User: How does this 72-residue minibinder sit on its target, an SH3 domain-containing protein from Cyanobacteriota?

Target: MLSFSQSKAFFIAAAFASLTFSLYSFPVFGKQQTLAPEKAKALEEKTKCSFINVKSGTVNIRKGPGDKYPVVVKLKRGDGVRAVSREGKWVKIAARTYGNPPNQTFEILDGWVSNQYINGCSEDQFDMWRK

Starting design: DQAAYERLVREFLRFLREEIRRRRARGEKDPDAIDFRRFLAAFKRAHPEQAELARKYREDLRVWYIRELAKQ

Reply: All structures and outcomes here are computed predictions, plausible but unconfirmed by measurement. The binder's third helix supplies most of the interface. Its R62 and I66 lie against the target's F51, while D60, V63 and W64, joined by Y5 from the first helix, gather around the target loop of N100, P101 and P102. Binder R62 and R67 hydrogen-bond to the target backbone, and binder D32, in a loop, forms a salt bridge with target R77.

User: What happens in a trial of D to F at position 32, V to W at position 63 and I to Y at position 66?

Reply: Predicted affinity falls sharply. The original residues meet the target's R77, P101, F51 and G78, but the variant cannot be placed reliably. Three aromatic rings may crowd the interface, though no single mutation can be blamed. The starting design remains the current lead.

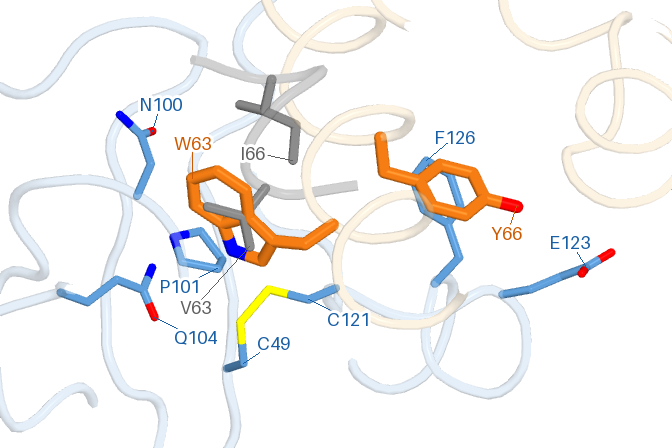
V to W at position 63 and I to Y at position 66 with target P101 and F126, old side chains in gray, new in orange and target residues in blue. Throughout, dashed lines are the polar contacts of just the one model drawn; only those that persist from model to model count as bonds in the text.

User: What about R to K at position 67?

Reply: It comes out ahead in the prediction and becomes the current lead. Lysine keeps the positive charge, the bond to the target's G99 backbone and the contact with N100, but gives up bonds to G78 and T97. Binder A70 now meets target R77, while binder W64 loses its hydrogen bond. These contacts do not readily explain the gain.

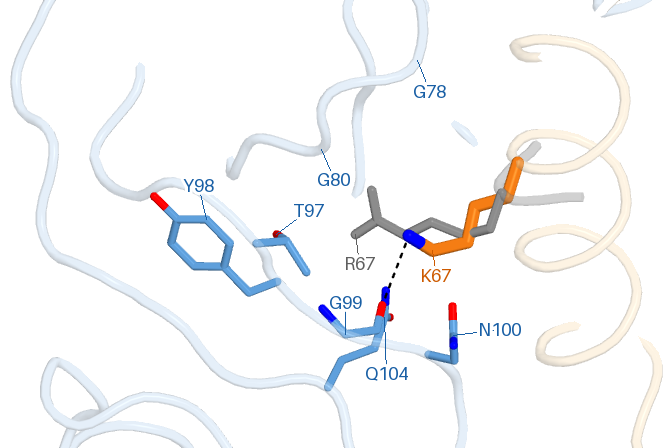
R to K at position 67, beside target G78, T97, G99 and N100.

User: And L to Y at position 69?

Reply: This is expected to hurt, so leucine stays. Near the end of the third helix, it rests on target W129. Tyrosine finds no lasting partner and the binder shifts, suggesting that the larger, more polar ring fits poorly.

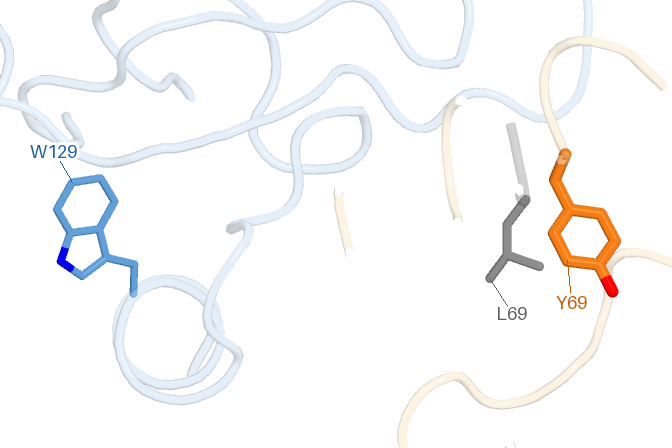
L to Y at position 69, with target W129.

User: How about D to Y at position 32, A to Q at position 33 and A to W at position 70?

Reply: The set comes out behind in the prediction and is dropped. Tryptophan spreads over the target's F51, R77 and G78, and binder R58 pairs with target D124 as the binder moves. However, the two loop positions lose hold of target R77 and R130, which may offset those gains.

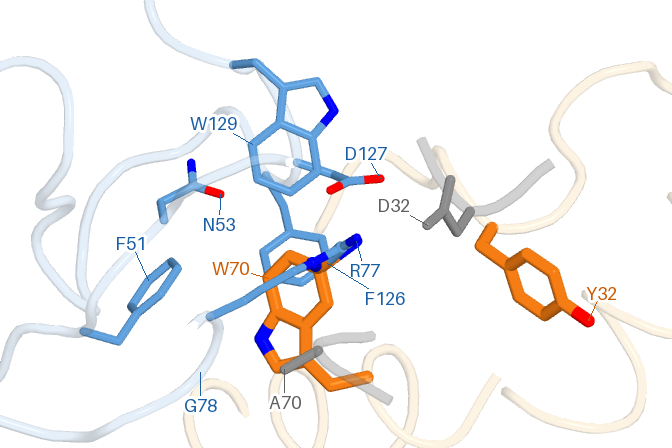
A to W at position 70 and D to Y at position 32, with target F51, R77 and G78.

User: What does W to R at position 64 do?

Reply: It is predicted to diminish binding greatly, so tryptophan stays. Its ring lies against the target's N100 and P101, whereas arginine leaves the binder without a dependable placement. Aromatic faces stack well on proline, and a flexible, charged chain is probably a poor substitute.

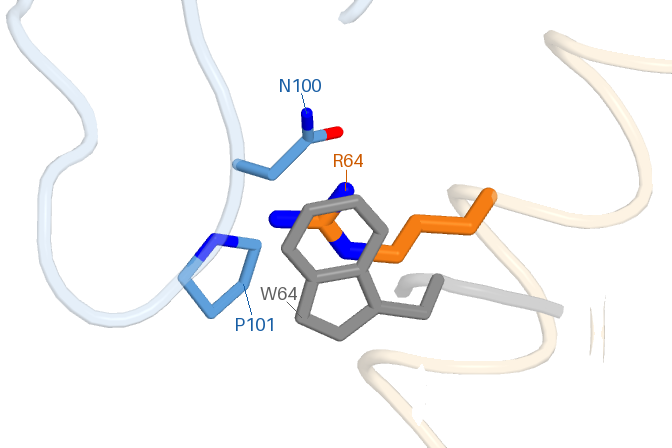
W to R at position 64, with target N100 and P101.

User: What about D to E at position 35, R to A at position 62 and K to Y at position 67?

Reply: Predicted affinity drops steeply, and the current lead stands. Glutamate retains the negative charge that sat near target D127. The other mutations remove side chains bonded to the target backbone at C121, S122 and G99. With no trustworthy arrangement for the variant, their separate effects are unclear.

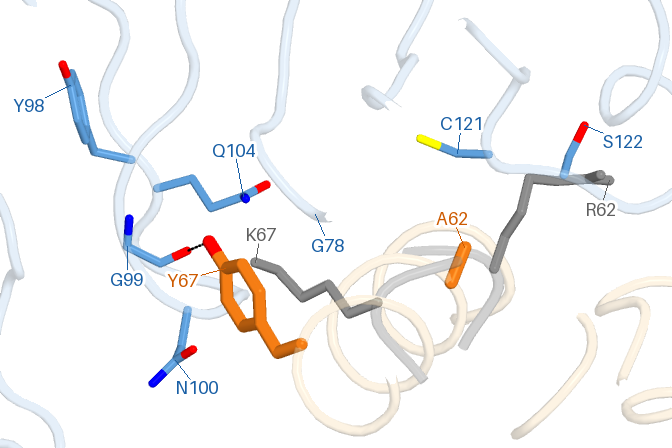
K to Y at position 67 and R to A at position 62, with target G99, N100, C121 and S122.

User: And D to N at position 30?

Reply: Predicted binding is about the same, so aspartate stays. The neutral amide loses this loop position's contact with target R130, which apparently contributes little.

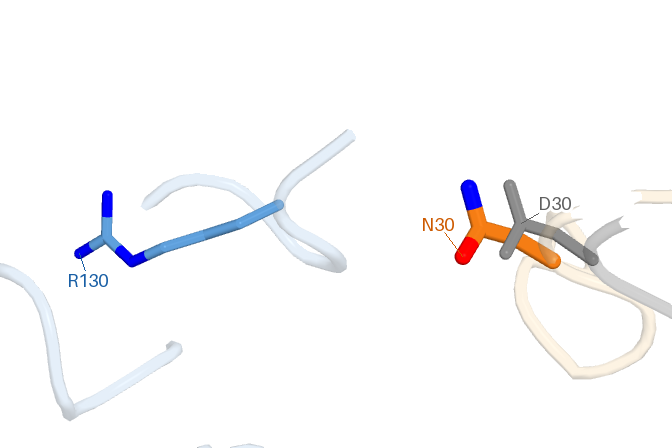
D to N at position 30, with target R130.

User: How do Y to F at position 5, R to S at position 62 and Y to T at position 65 fare?

Reply: Together they are predicted to boost binding, and all three enter the current lead. Phenylalanine lacks the hydroxyl for bonding to target P101 but lies against both P101 and P102. Serine keeps a bond to the target's C121 backbone and touches F126, as does threonine. Elsewhere, binder W64 regains its bond to target P101, and binder E59 and I66 reach target C49 and G78 respectively, while binder K67 loses its contacts. Smaller side chains may let the helix settle better, but the credit belongs to the group.

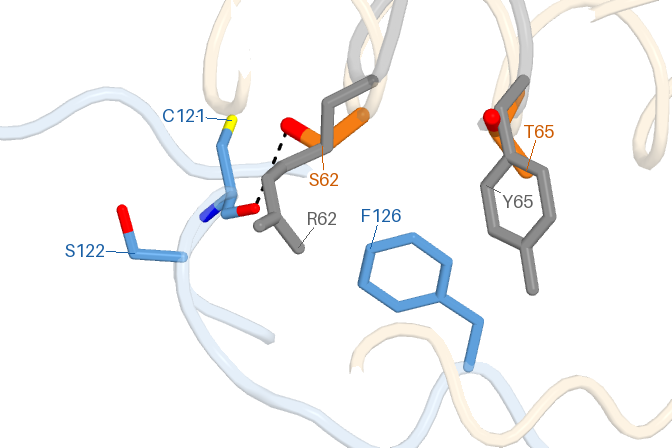
R to S at position 62 and Y to T at position 65, with target C121, S122 and F126.

User: What about D to Q at position 32?

Reply: The prediction is essentially level, and aspartate is retained. A hydrogen bond replaces the salt bridge to target R77, so the charge seems dispensable.

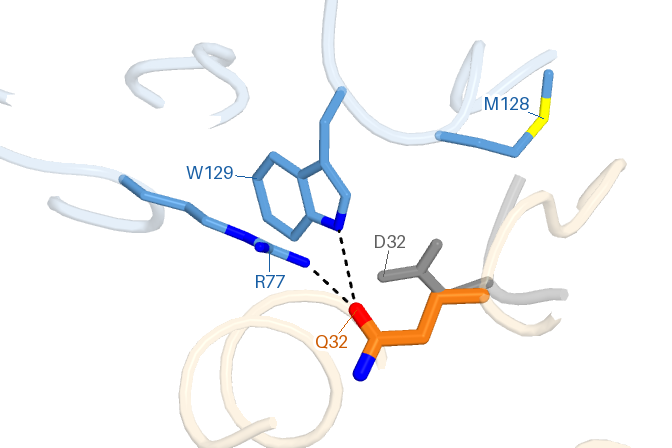
D to Q at position 32, with target R77, M128 and W129.

User: And F to Y at position 5, W to R at position 64 and T to E at position 65?

Reply: This trial lands far behind in the prediction and is not kept. The old residues touch the target's proline loop and F126, while the variant has no reliable position. Arginine at 64 is a likely contributor, given its earlier result alone.

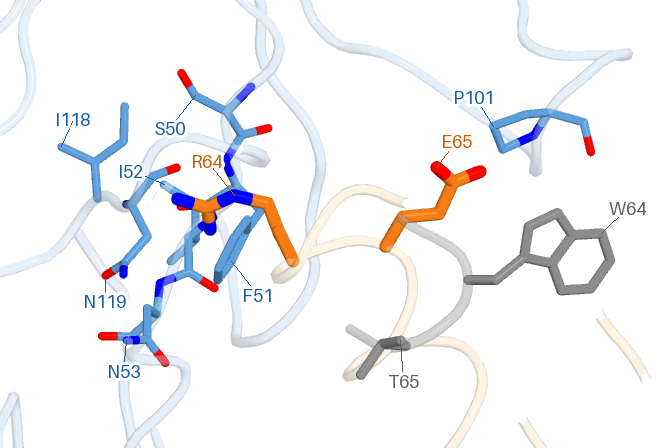
T to E at position 65 and W to R at position 64, overlaid on the earlier design's pose, with target F51, N53 and P101.

User: What follows from I to L at position 34, I to K at position 66 and A to M at position 70?

Reply: They are expected to hurt badly, leaving the current lead in place. Position 34 loses its backbone bond to target F126, and the binder loop's salt bridges to target K55 and R77 disappear. Methionine rests on R77, while lysine keeps target F51 and G78 but loses F126. A charge on that nonpolar patch may be costly, though the loop changes could matter too.

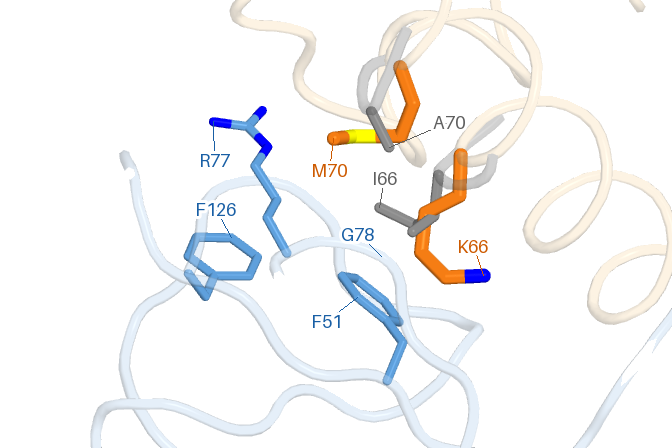
I to K at position 66 and A to M at position 70, with target F51, R77, G78 and F126.

User: What about I to M at position 66?

Reply: Predicted affinity holds steady, and isoleucine stays. Methionine covers the same target residues, F51, G78 and F126, suggesting that either nonpolar chain suits this patch.

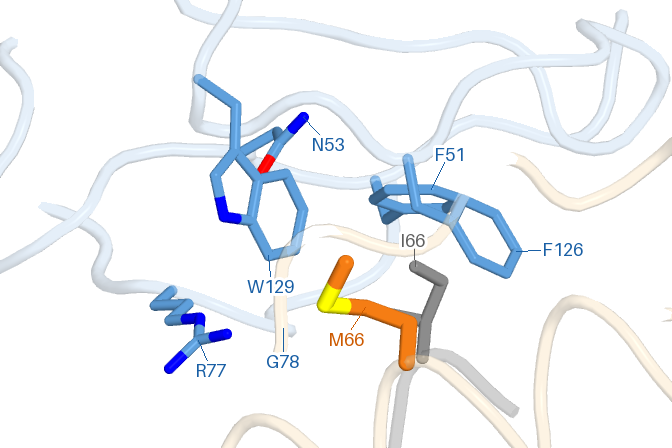
I to M at position 66, with target F51, G78 and F126.

User: And S to L at position 62?

Reply: Predicted affinity falls a long way, so the mutation is dropped. Leucine touches the target's C121 and S122 but loses both the bond to the C121 backbone and the contact with F126. Its forked end may fit poorly, with no hydrogen bond to compensate.

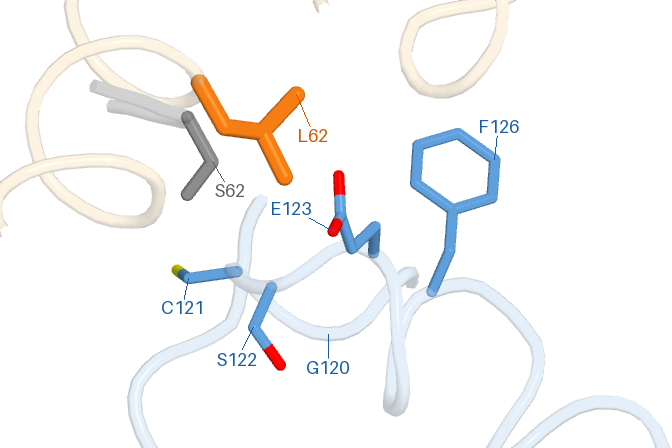
S to L at position 62, with target C121, S122 and F126.

User: How does D to I at position 32 fare?

Reply: It makes little predicted difference and is not adopted. Isoleucine only grazes target R77, again suggesting that the salt bridge adds little.

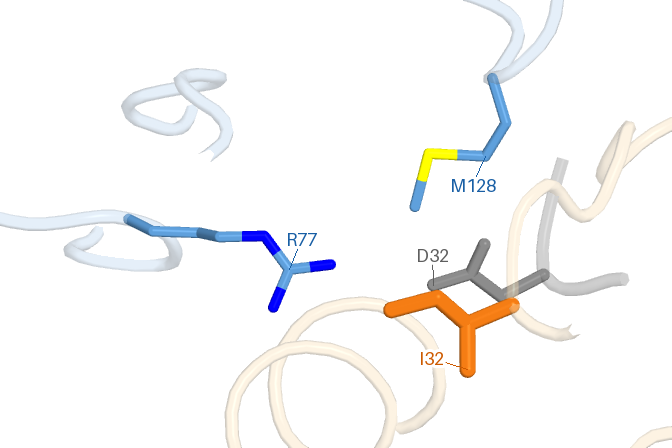
D to I at position 32, with target R77 and M128.

User: What about D to E at position 32, R to N at position 37 and L to D at position 69?

Reply: The combination is predicted to diminish binding and is set aside. The salt bridge to target R77 passes from position 32 to 69. In the second helix, position 37 leaves target D124 and merely brushes E123, while binder D30 loses target K55. The new charge pair apparently does not cover the losses.

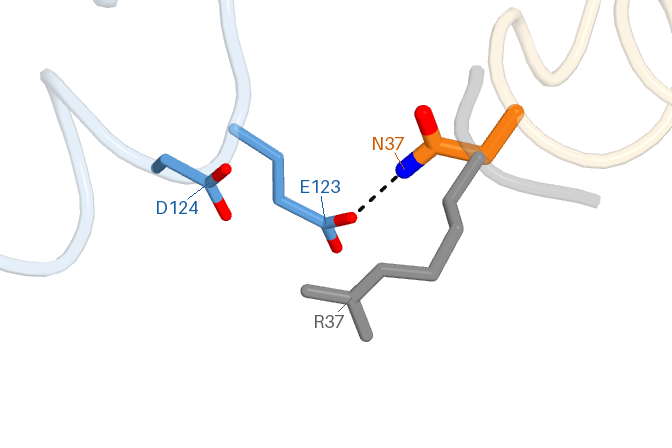
R to N at position 37, with target E123 and D124.

User: And S to V at position 62?

Reply: Predicted affinity rises, making this the current lead. Valine gives up serine's hydrogen bond but keeps the target's C121 and F126 and adds F51. Binder R58 now bonds to the C121 backbone. Shorter than leucine, valine plausibly fits better against the two aromatic rings.

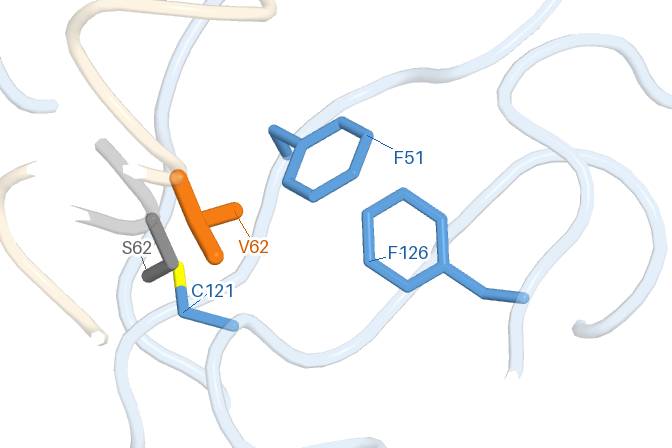
S to V at position 62, with target F51, C121 and F126.

User: What does W to L at position 64 do?

Reply: It comes out behind in the prediction, so tryptophan remains. Leucine still meets the target's N100 and P101 but cannot hydrogen-bond to the P101 backbone. Tryptophan's broad face and ring NH probably both contribute.

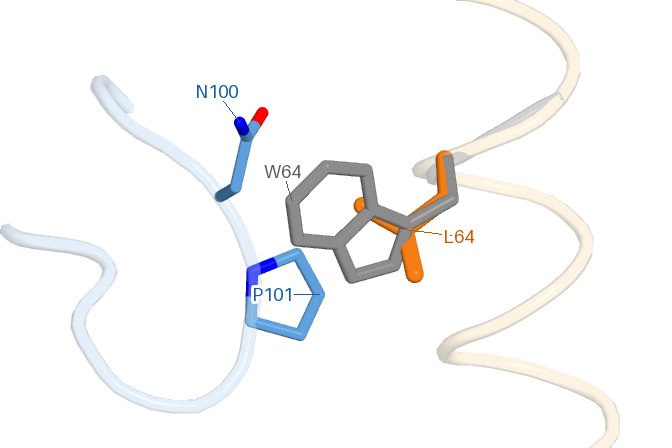
W to L at position 64, with target N100 and P101.

User: Which design is best overall?

Reply: The one carrying Y to F at position 5, R to V at position 62, Y to T at position 65 and R to K at position 67. It is far ahead of the start in the prediction, with a confidently modelled interface.

Final design: DQAAFERLVREFLRFLREEIRRRRARGEKDPDAIDFRRFLAAFKRAHPEQAELARKYREDLVVWTIKELAKQ

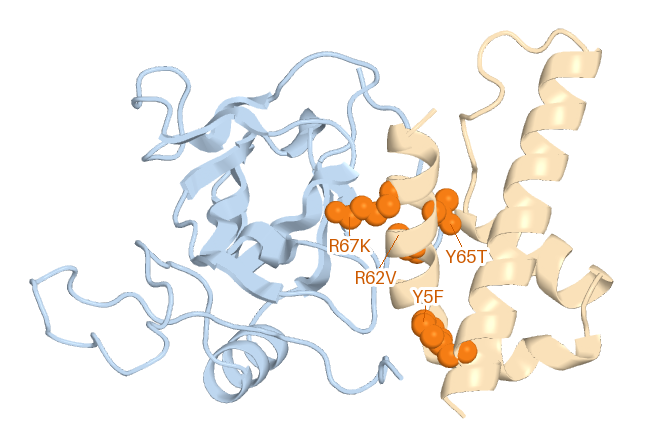
The whole final complex, with the target pale blue, the binder pale orange and side chains that differ from the start as orange spheres.

User: What does this target want from a binder?

Reply: The predictions favor a third helix that covers two largely nonpolar patches. At the target's F51, C121 and F126, they prefer compact valine at binder position 62 and isoleucine or methionine at 66. At the target's loop from N100 to P102, they prefer tryptophan at 64, accompanied by binder F5, D60 and V63. Salt bridges line the edge, joining binder D30, D32 and R58 to target K55, R77 and D124 respectively, although position 32 tolerates losing its charge.

The predictions argue against leucine at 62, arginine or leucine at 64, and tyrosine at 69. Lysine at 66 and large aromatics at 63 and 66 also look unfavorable, but that evidence comes only from combined mutations.